The site on this invasion protein from Thioclava poses a mixed chemical problem. It consists mostly of strands and their adjoining loops, where threonines, serines and charged side chains sit among nonpolar ones, so a binder has to cover hydrophobic surface without leaving polar groups buried and unpaired. All structures here are computed, and every effect on binding is a prediction drawn from them rather than a measurement.

Target: MPILRSRITAPSAFPGYRPFILRFTLFLVLSLSASAAPAEAAPQSWTFRDWKVSCPQAAEPCIAATTTLAADRTWLATLRMQPEHDGGARLQVLLPQQIHLGSGAFAKLSGRSEQRLRLIRCVPGACEARIDLPRTELAAWKAARAAQLTYRPAPNAPPIHFDVSLMGLTNALAQASDEETQK

Starting 65-residue minibinder: MEAYRRVFREWIEFMERLGWRPAPKDEEGRVRRKQQQYLIFSLATTNGVPEEAARRLVREYFERR

Backbone model:
Amino acid sequence: MPILRSRITAPSAFPGYRPFILRFTLFLVLSLSASAAPAEAAPQSWTFRDWKVSCPQAAEPCIAATTTLAADRTWLATLRMQPEHDGGARLQVLLPQQIHLGSGAFAKLSGRSEQRLRLIRCVPGACEARIDLPRTELAAWKAARAAQLTYRPAPNAPPIHFDVSLMGLTNALAQASDEETQK
Amino acid sequence: MEAYRRVFREWIEFMERLGWRPAPKDEEGRVRRKQQQYLIFSLATTNGVPEEAARRLVREYFERR
């Protein structure tokens, strides 16, 4: 948006723009925006078994997510997947802030090698880790029922291992991809 | 605010269906504070709720529980 300068060029309805109407069309956005301001981008969401797809705003990506809790309902992790145009996906893993970051966090599918997650940052509420999954690796995630996560919940605690449900992941990613295509 | 309340309701119902519950009030409050921080963060980053609105919605939810 190069401006916000407001004021003055004609509609194309007639050959001249002598000069009195020019104020209207370019106000282009001024008045029309006012009338169309409702949150047309109200968030949409869908649930597929243990995964939820959220599409918050047109400028933000649609995200498939699942949350895993311990038996005592302590939050263990949240996984967020975003489909990518190349047929792969970006996996973000949100972890409790107090975990021992130096030991790392890991994901494993049954019958496949363990993968170290790349820790990105910690903020109030969570630490974020990431893996980019190429198409072939994503196919393995879609075929699995669960992924095992591993991390140390505190600096002097032993590592814990728990399963994250992948039930519904395939349909959730398909929905997220379809919504991104329609943007 | 109404659209953000609906988003919060959908997110919290999804979390509760997976087994999440607010910690009891009679605890030290450390667990409840961490739960609140996570919900504010996840509303903002995963559900598109502005942080100030998320703080208000989460506070109201925990006050009733």
């Amino acid at each position: 948006m190069p401006i916000l300068r407001s004021r003055i060029t004609a509609p194309s309805a007639f050959p001249g723009y002598r000069p009195f109407i020019l104020r209207f069309t370019l106000f282009l956005v001024l008045s029309l925006s006012a009338s169309a301001a409702p949150a047309e981008a109200a968030p949409q969401s869908w649930t597929f078994r243990d995964w939820k797809v959220s599409c918050p705003q047109a400028a933000e990506p649609c995200i498939a997510a699942t949350t895993t809790l311990a038996a005592d309902r302590t939050w263990l992790a949240t996984l967020r997947m975003q489909p990518e145009h190349d047929g792969g996906a970006r996996l973000q893993v949100l972890l409790p802030q107090q975990i021992h970051l130096g030991s790392g966090a890991f994901a494993k599918l049954s019958g496949r090698s363990e993968q170290r997650l790349r820790l990105i940052r910690c903020v109030p509420g969570a630490c974020e880790a990431r893996i980019d999954l190429p198409r072939t690796e994503l196919a393995a995630w879609k075929a699995a029922r669960a992924a095992q996560l591993t991390y140390r919940p505190a600096p002097n605690a032993p590592p814990i291992h728990f399963d994250v449900s992948l039930m519904g992941l395939t349909n959730a990613l398909a929905q997220a991809s379809d919504e991104e295509t329609q943007k | 605010m109404e659209a953000y309340r609906r988003v919060f309701r959908e997110w919290i119902e999804f979390m509760e269906r997976l087994g999440w519950r607010p910690a009891p009030k009679d605890e030290e409050g450390r667990v409840r504070r961490k739960q609140q921080q996570y919900l504010i963060f996840s509303l903002a980053t995963t559900n598109g709720v502005p942080e100030e609105a998320a703080r208000r919605l989460v506070r109201e939810y925990f006050e009733r529980r």

The binder meets the target with two helices and the loop between them. Each variant is built on the current lead, initially this starting design.

## Variant 1: L39V

The L39V variant is predicted to associate with the target less readily than the current lead. Binder L39, in helix 2, has no steady target contact, and the variant cannot be placed reliably, so contacts do not explain the loss. Valine's lower helix propensity may contribute.

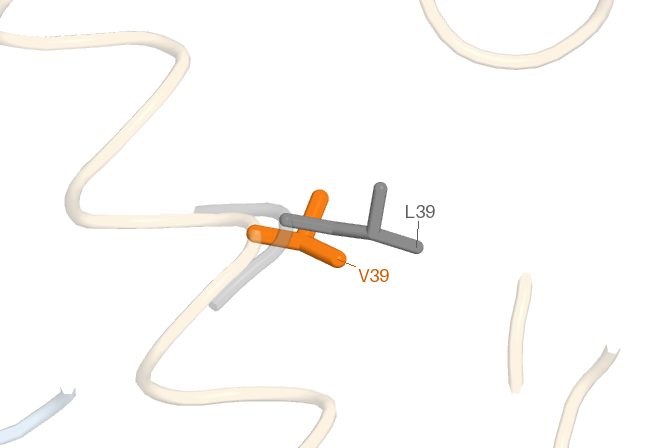
L39V, with the old side chain gray and the new one orange; target residues, blue in close-ups, are too distant to appear here. Only one of the repeated predictions is pictured each time, with dashes for its possible hydrogen bonds; the text follows the consensus of the predictions, so the two can differ.

## Variant 2: E10Y+M15T+T45D

With E10Y+M15T+T45D, the complex is expected to be less stable. In the lead, binder E10 hydrogen-bonds to target S45, M15 rests on target T67, and the backbone of T45 bonds to target R80. No dependable pose emerges. Both helices are altered at contact points, and no single substitution can be blamed.

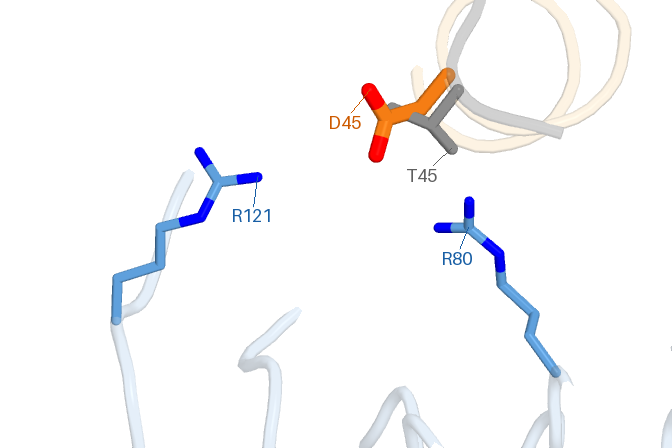
T45D laid onto the earlier pose, with target R80 and R121.

## Variant 3: K34Q+Y38L+F41I

Predicted binding after K34Q+Y38L+F41I is much stronger. In helix 2, L38 keeps the tyrosine's contact with target W75 but gives up its hydrogen bond to target T78. I41 still covers target L94 and V123 and adds G125, which binder Q37 now meets too. Position 34 stays marginal. Smaller aliphatic side chains may seat the helix better than the rings do, though the credit belongs to the set. All three carry forward.

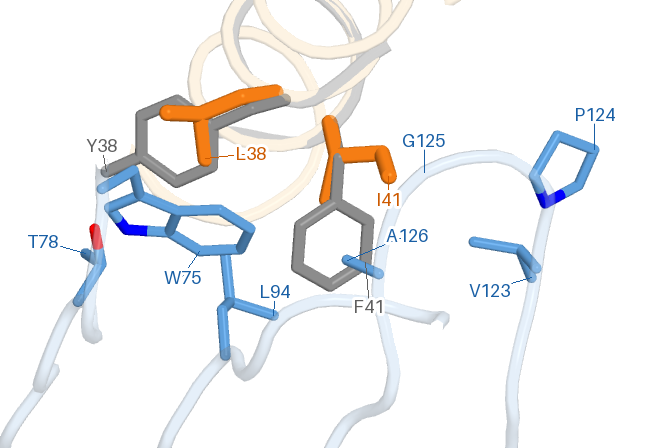
F41I and Y38L, with the old binder laid onto the new pose, near target W75, L94, V123 and G125.

## Variant 4: E10D+F14I+N47G

Set against the current lead, E10D+F14I+N47G is judged far worse in predicted binding. Binder F14 spreads across target T47, D50, W51, K52 and T66, while binder E10 and N47 hydrogen-bond to target S45 and S54, respectively. The variant has no reliable placement, plausibly because its shorter side chains cannot reach these partners.

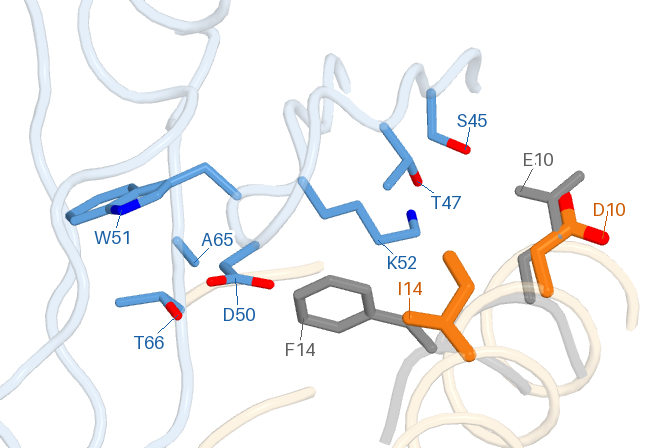
F14I and E10D laid onto the earlier pose, near target S45, W51, K52 and T66.

## Variant 5: S42T

For S42T, the model predicts improved binding. Binder S42, in helix 2, only grazes target L94, whereas threonine brushes both that leucine and target T78. The added methyl probably fills a little space while preserving the hydroxyl, although the contacts remain light. This becomes the current lead.

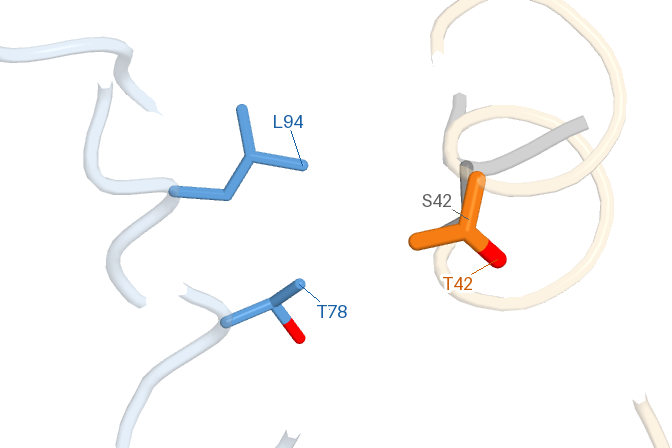
S42T beside target T78 and L94.

## Variant 6: T45K

Relative to the current lead, T45K is expected to bind worse. The lysine retains the backbone hydrogen bond to target R80 and gains a salt bridge with target E128. However, it loses threonine's side-chain bond to R80 and brings positive charge near target R121. Those costs apparently outweigh the new ion pair.

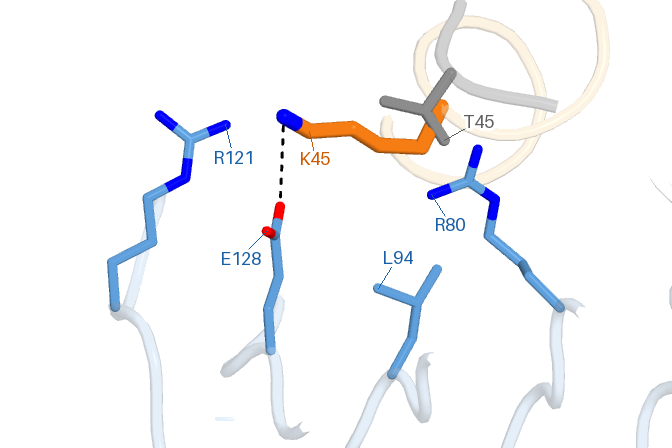
T45K among target R80, L94, R121 and E128.

## Variant 7: A3G+M15G+R21L

The A3G+M15G+R21L variant is predicted to associate far less readily. None of the new residues holds a steady target contact. Target T67 loses packing from binder M15 and L18, and although removing binder R21 relieves a like-charge pairing with target R73, new contacts to R73 do not compensate. The glycines may also destabilize helix 1.

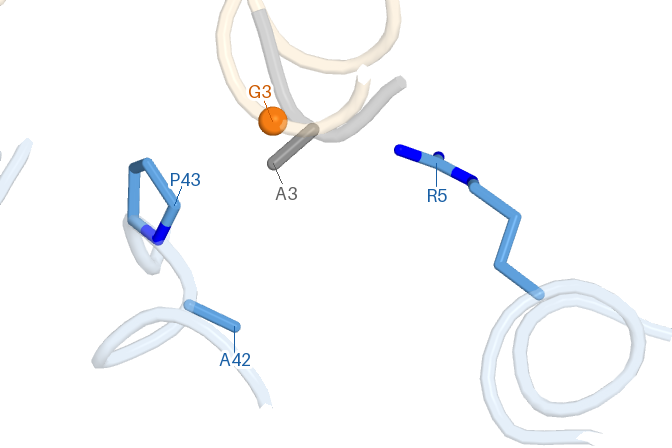
A3G near target R5, A42 and P43.

## Variant 8: V7A+Q37R+N47D

If the binder acquires V7A+Q37R+N47D, the modelled complex is less stable. Binder D47 keeps the hydrogen bond to target S54 and adds a salt bridge with target K52. But A7 no longer reaches target P43, and R37 lacks glutamine's bond to the backbone of target G125. Again, a new ion pair does not ensure a net gain.

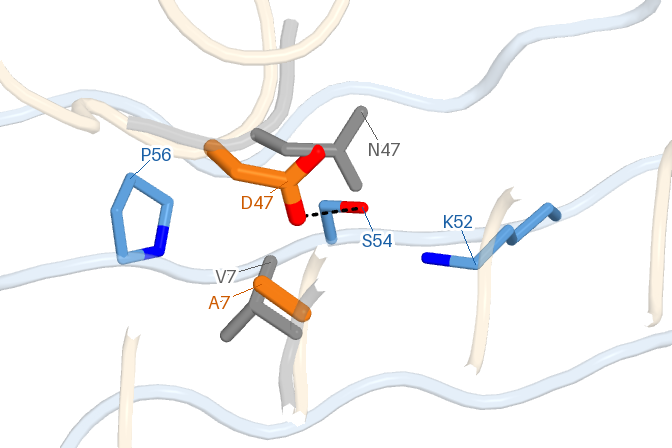
N47D and V7A, with the old binder laid onto the new pose, near target K52, S54 and P56.

## Variant 9: I40V

Computed binding after I40V is about the same. Neither side chain at this helix 2 position makes lasting contact with the target, which fits the neutral result. The lead keeps I40.

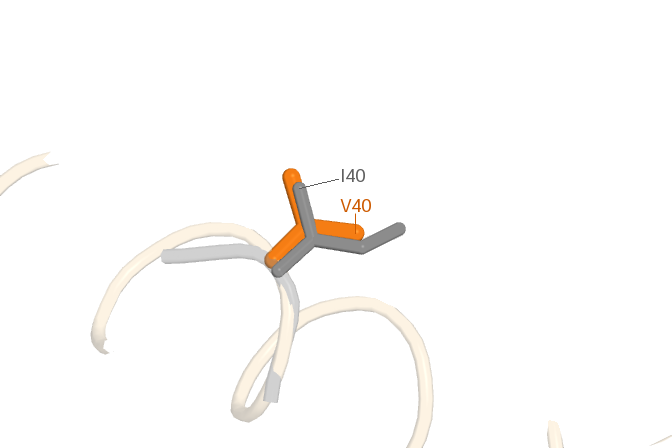
I40V, with no target residue near enough to draw.

## Variant 10: T46D

Compared with the current lead, T46D is judged a far worse binder in the prediction. Binder T46 lies against target I63 and R80. Aspartate forms a salt bridge with R80 and a hydrogen bond to target Q92, but leaves I63. The pose shifts, and binder F14 loses target T47 and T66. Satisfying the charge seems to cost packing elsewhere.

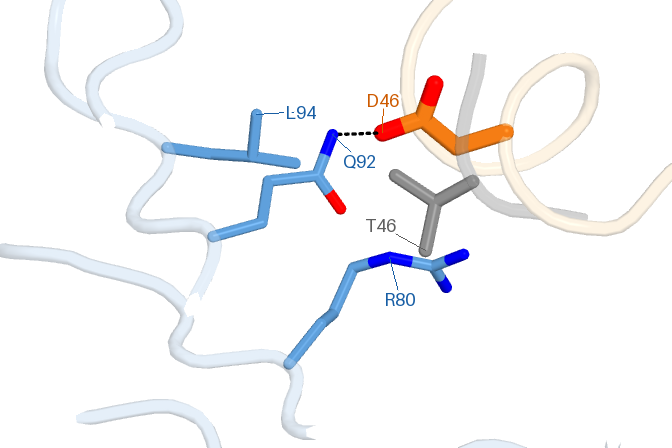
T46D, with the old binder laid onto the new pose, beside target R80, Q92 and L94.

## Variant 11: E28S+T45I+T46I

The model returns impaired binding for E28S+T45I+T46I. Binder position 28 has no steady contact either way. I45 loses threonine's hydrogen bonding to target R80, while I46 trades target I63 for L94. The binder shifts, drawing its F14 off target T47 and D50. Extra hydrophobic bulk here appears a poor exchange for what is lost.

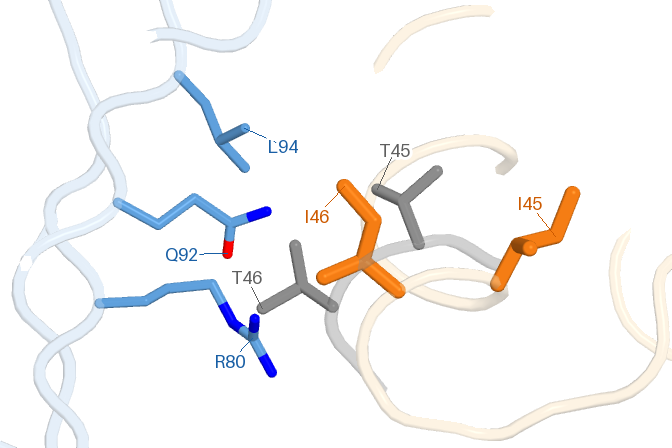
T46I and T45I, with the old binder laid onto the new pose, near target R80, Q92 and L94.

## Variant 12: E10R+L18R+Q34N

Relative to the current lead, E10R+L18R+Q34N is predicted to bind far worse. The arginines replace binder E10, which bonds to target S45, and L18, which sits against target D50 and T67; position 34 is peripheral. No trustworthy pose results. Long cationic side chains may fit poorly on a face that includes target K52, despite the nearby aspartate.

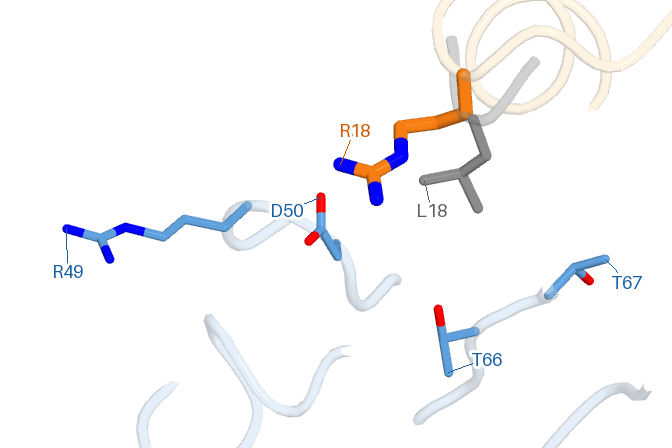
L18R laid onto the earlier pose, with target R49, D50, T66 and T67.

## Variant 13: L18H+L39V+T46A

The L18H+L39V+T46A variant is predicted to associate more readily than the current lead. Binder H18 stays against target D50 and replaces leucine's packing on target T67 with a hydrogen bond to its backbone. A46 leaves target I63 but adds a backbone bond to target R80, and V39 now meets target W75.

The pose shifts, bringing binder L38 onto target P124 and T42 onto target G125 and A126, while helix 1 releases target P43 and S45. L39V is unfavorable alone in the starting design, so its effect either depends on context or is outweighed here. All three carry forward.

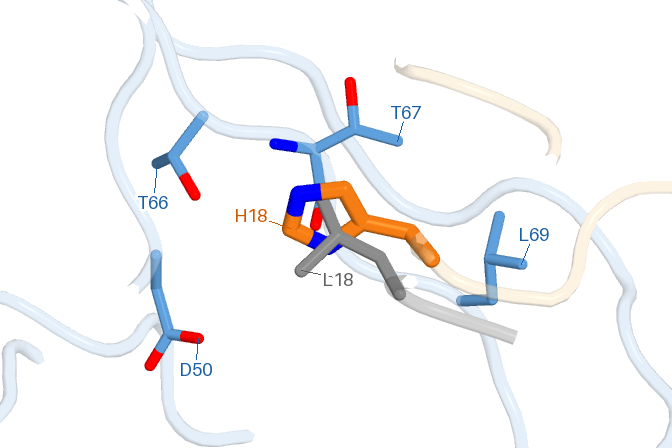
L18H with target D50, T66, T67 and L69.

## Variant 14: W11Y+G19V+R21Q

Given W11Y+G19V+R21Q, the complex is expected to be much less stable. Binder W11 covers target K52, I63 and A65 and hydrogen-bonds to target S54. In the binder loop, the G19 backbone and R21 side chain both engage target R73. The variant cannot be positioned with confidence. Tyrosine may be unable to replace the indole, or valine may strain the loop.

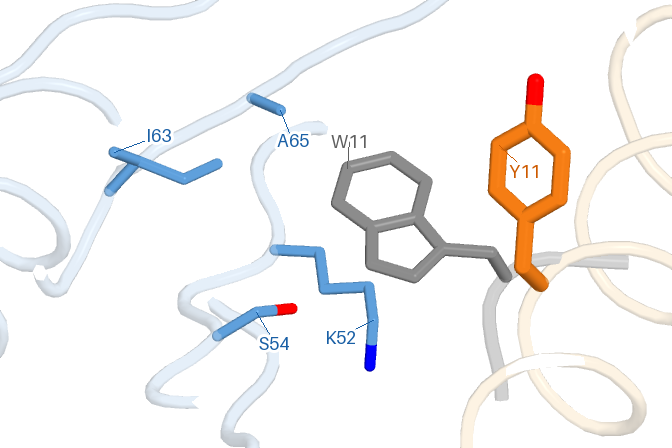
W11Y laid onto the earlier pose, with target K52, S54, I63 and A65.

## Variant 15: F14L

Modelled binding after F14L is much weaker. Binder F14 contacts target W51, K52, A65 and T66, and leucine yields no convincing pose. Because this substitution stands alone, it suggests that hydrophobicity is not enough and that this patch needs the ring's broad, flat surface.

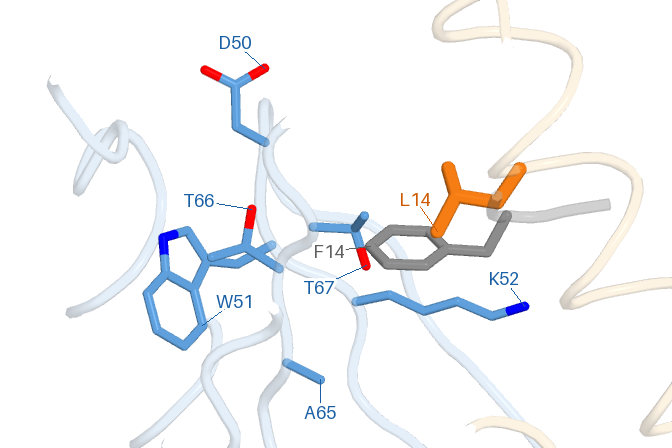
F14L among target D50, W51, K52, A65, T66 and T67.

## Variant 16: R21N+R32M+A46L

Weighed against the current lead, R21N+R32M+A46L comes out far worse in computed binding. In the lead, R21 lies along target R73, R32 skims target D72 and T74, and A46 nestles against target R80. Leucine could crowd that last approach, but with three substitutions and no reliable pose, the cause stays open.

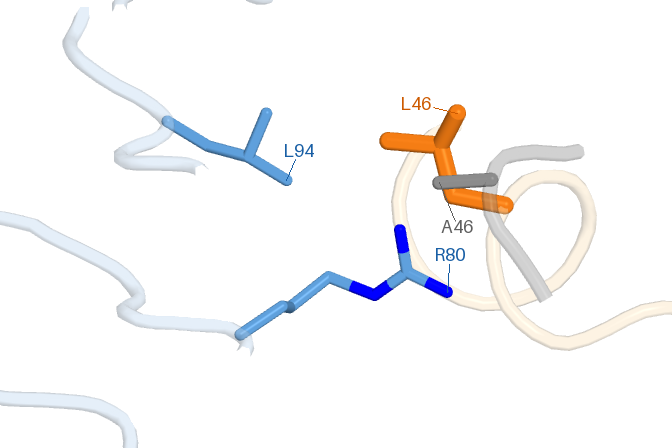
A46L beside target R80 and L94.

## Variant 17: N47P

The prediction for N47P is severely impaired binding. Binder N47 hydrogen-bonds to target R80 in the current lead, and the variant finds no dependable placement. Proline lacks both the side-chain amide and a backbone NH, so it probably removes that bond and distorts helix 2.

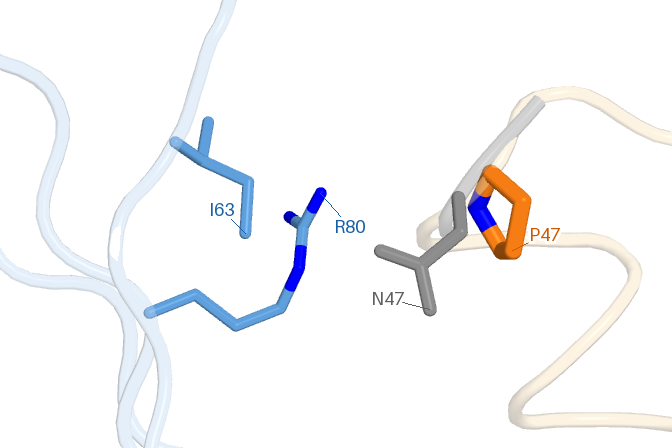
N47P laid onto the earlier pose, with target I63 and R80.

## Variant 18: W11F+W20F+T42F

Relative to the current lead, W11F+W20F+T42F is expected to bind far worse. Phenylalanine cannot reproduce binder W11's hydrogen bond to target S54, offers target L69 less surface than W20, and may be too large where T42 meets target G125 and A126. These remain inferences, since the variant's pose is uncertain.

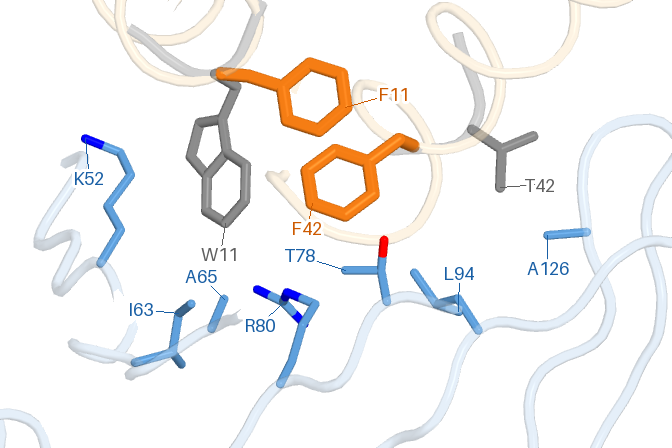
T42F and W11F laid onto the earlier pose, near target K52, I63, L94 and A126.

## What the target wants

The best design is variant 13, which carries L18H+K34Q+Y38L+L39V+F41I+S42T+T46A and is predicted to bind far better than the start, with a confidently modelled interface.

Final sequence: MEAYRRVFREWIEFMERHGWRPAPKDEEGRVRRQQQQLVIITLATANGVPEEAARRLVREYFERR

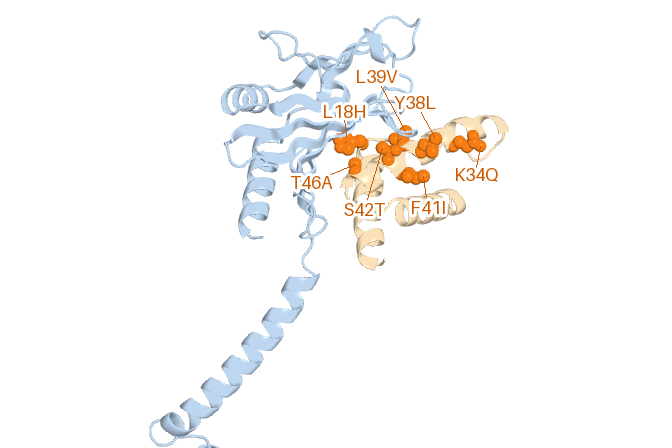
The final complex, with the target pale blue, the binder pale orange and side chains that differ from the start as orange spheres.

On binder helix 1, the predictions favor large aromatics, W11 and F14, over the strand surface around target K52 and A65, with the cleanest evidence for F14. Binder M15 and H18 engage target T67. In the loop, G19 and R21 meet target R73 and W20 covers target L69, though none of these is tested alone.

On helix 2, they favor compact side chains: aliphatic residues at 38 and 41, adopted together, threonine at 42 and alanine at 46. In the final pose, binder L38 and T42 carry the packing on target P124, G125 and A126, V39 meets target W75, and L43 covers target T78 and L94. Target R80 is held by hydrogen bonds from binder N47 and the backbone of A46.

The predictions argue against leucine at 14, lysine at 45, aspartate at 46 and proline at 47. Less directly, they disfavor glycines in helix 1, replacing W11, and bulk at 42 or 46. On this surface, they reward preserving packing and hydrogen bonds over adding salt bridges.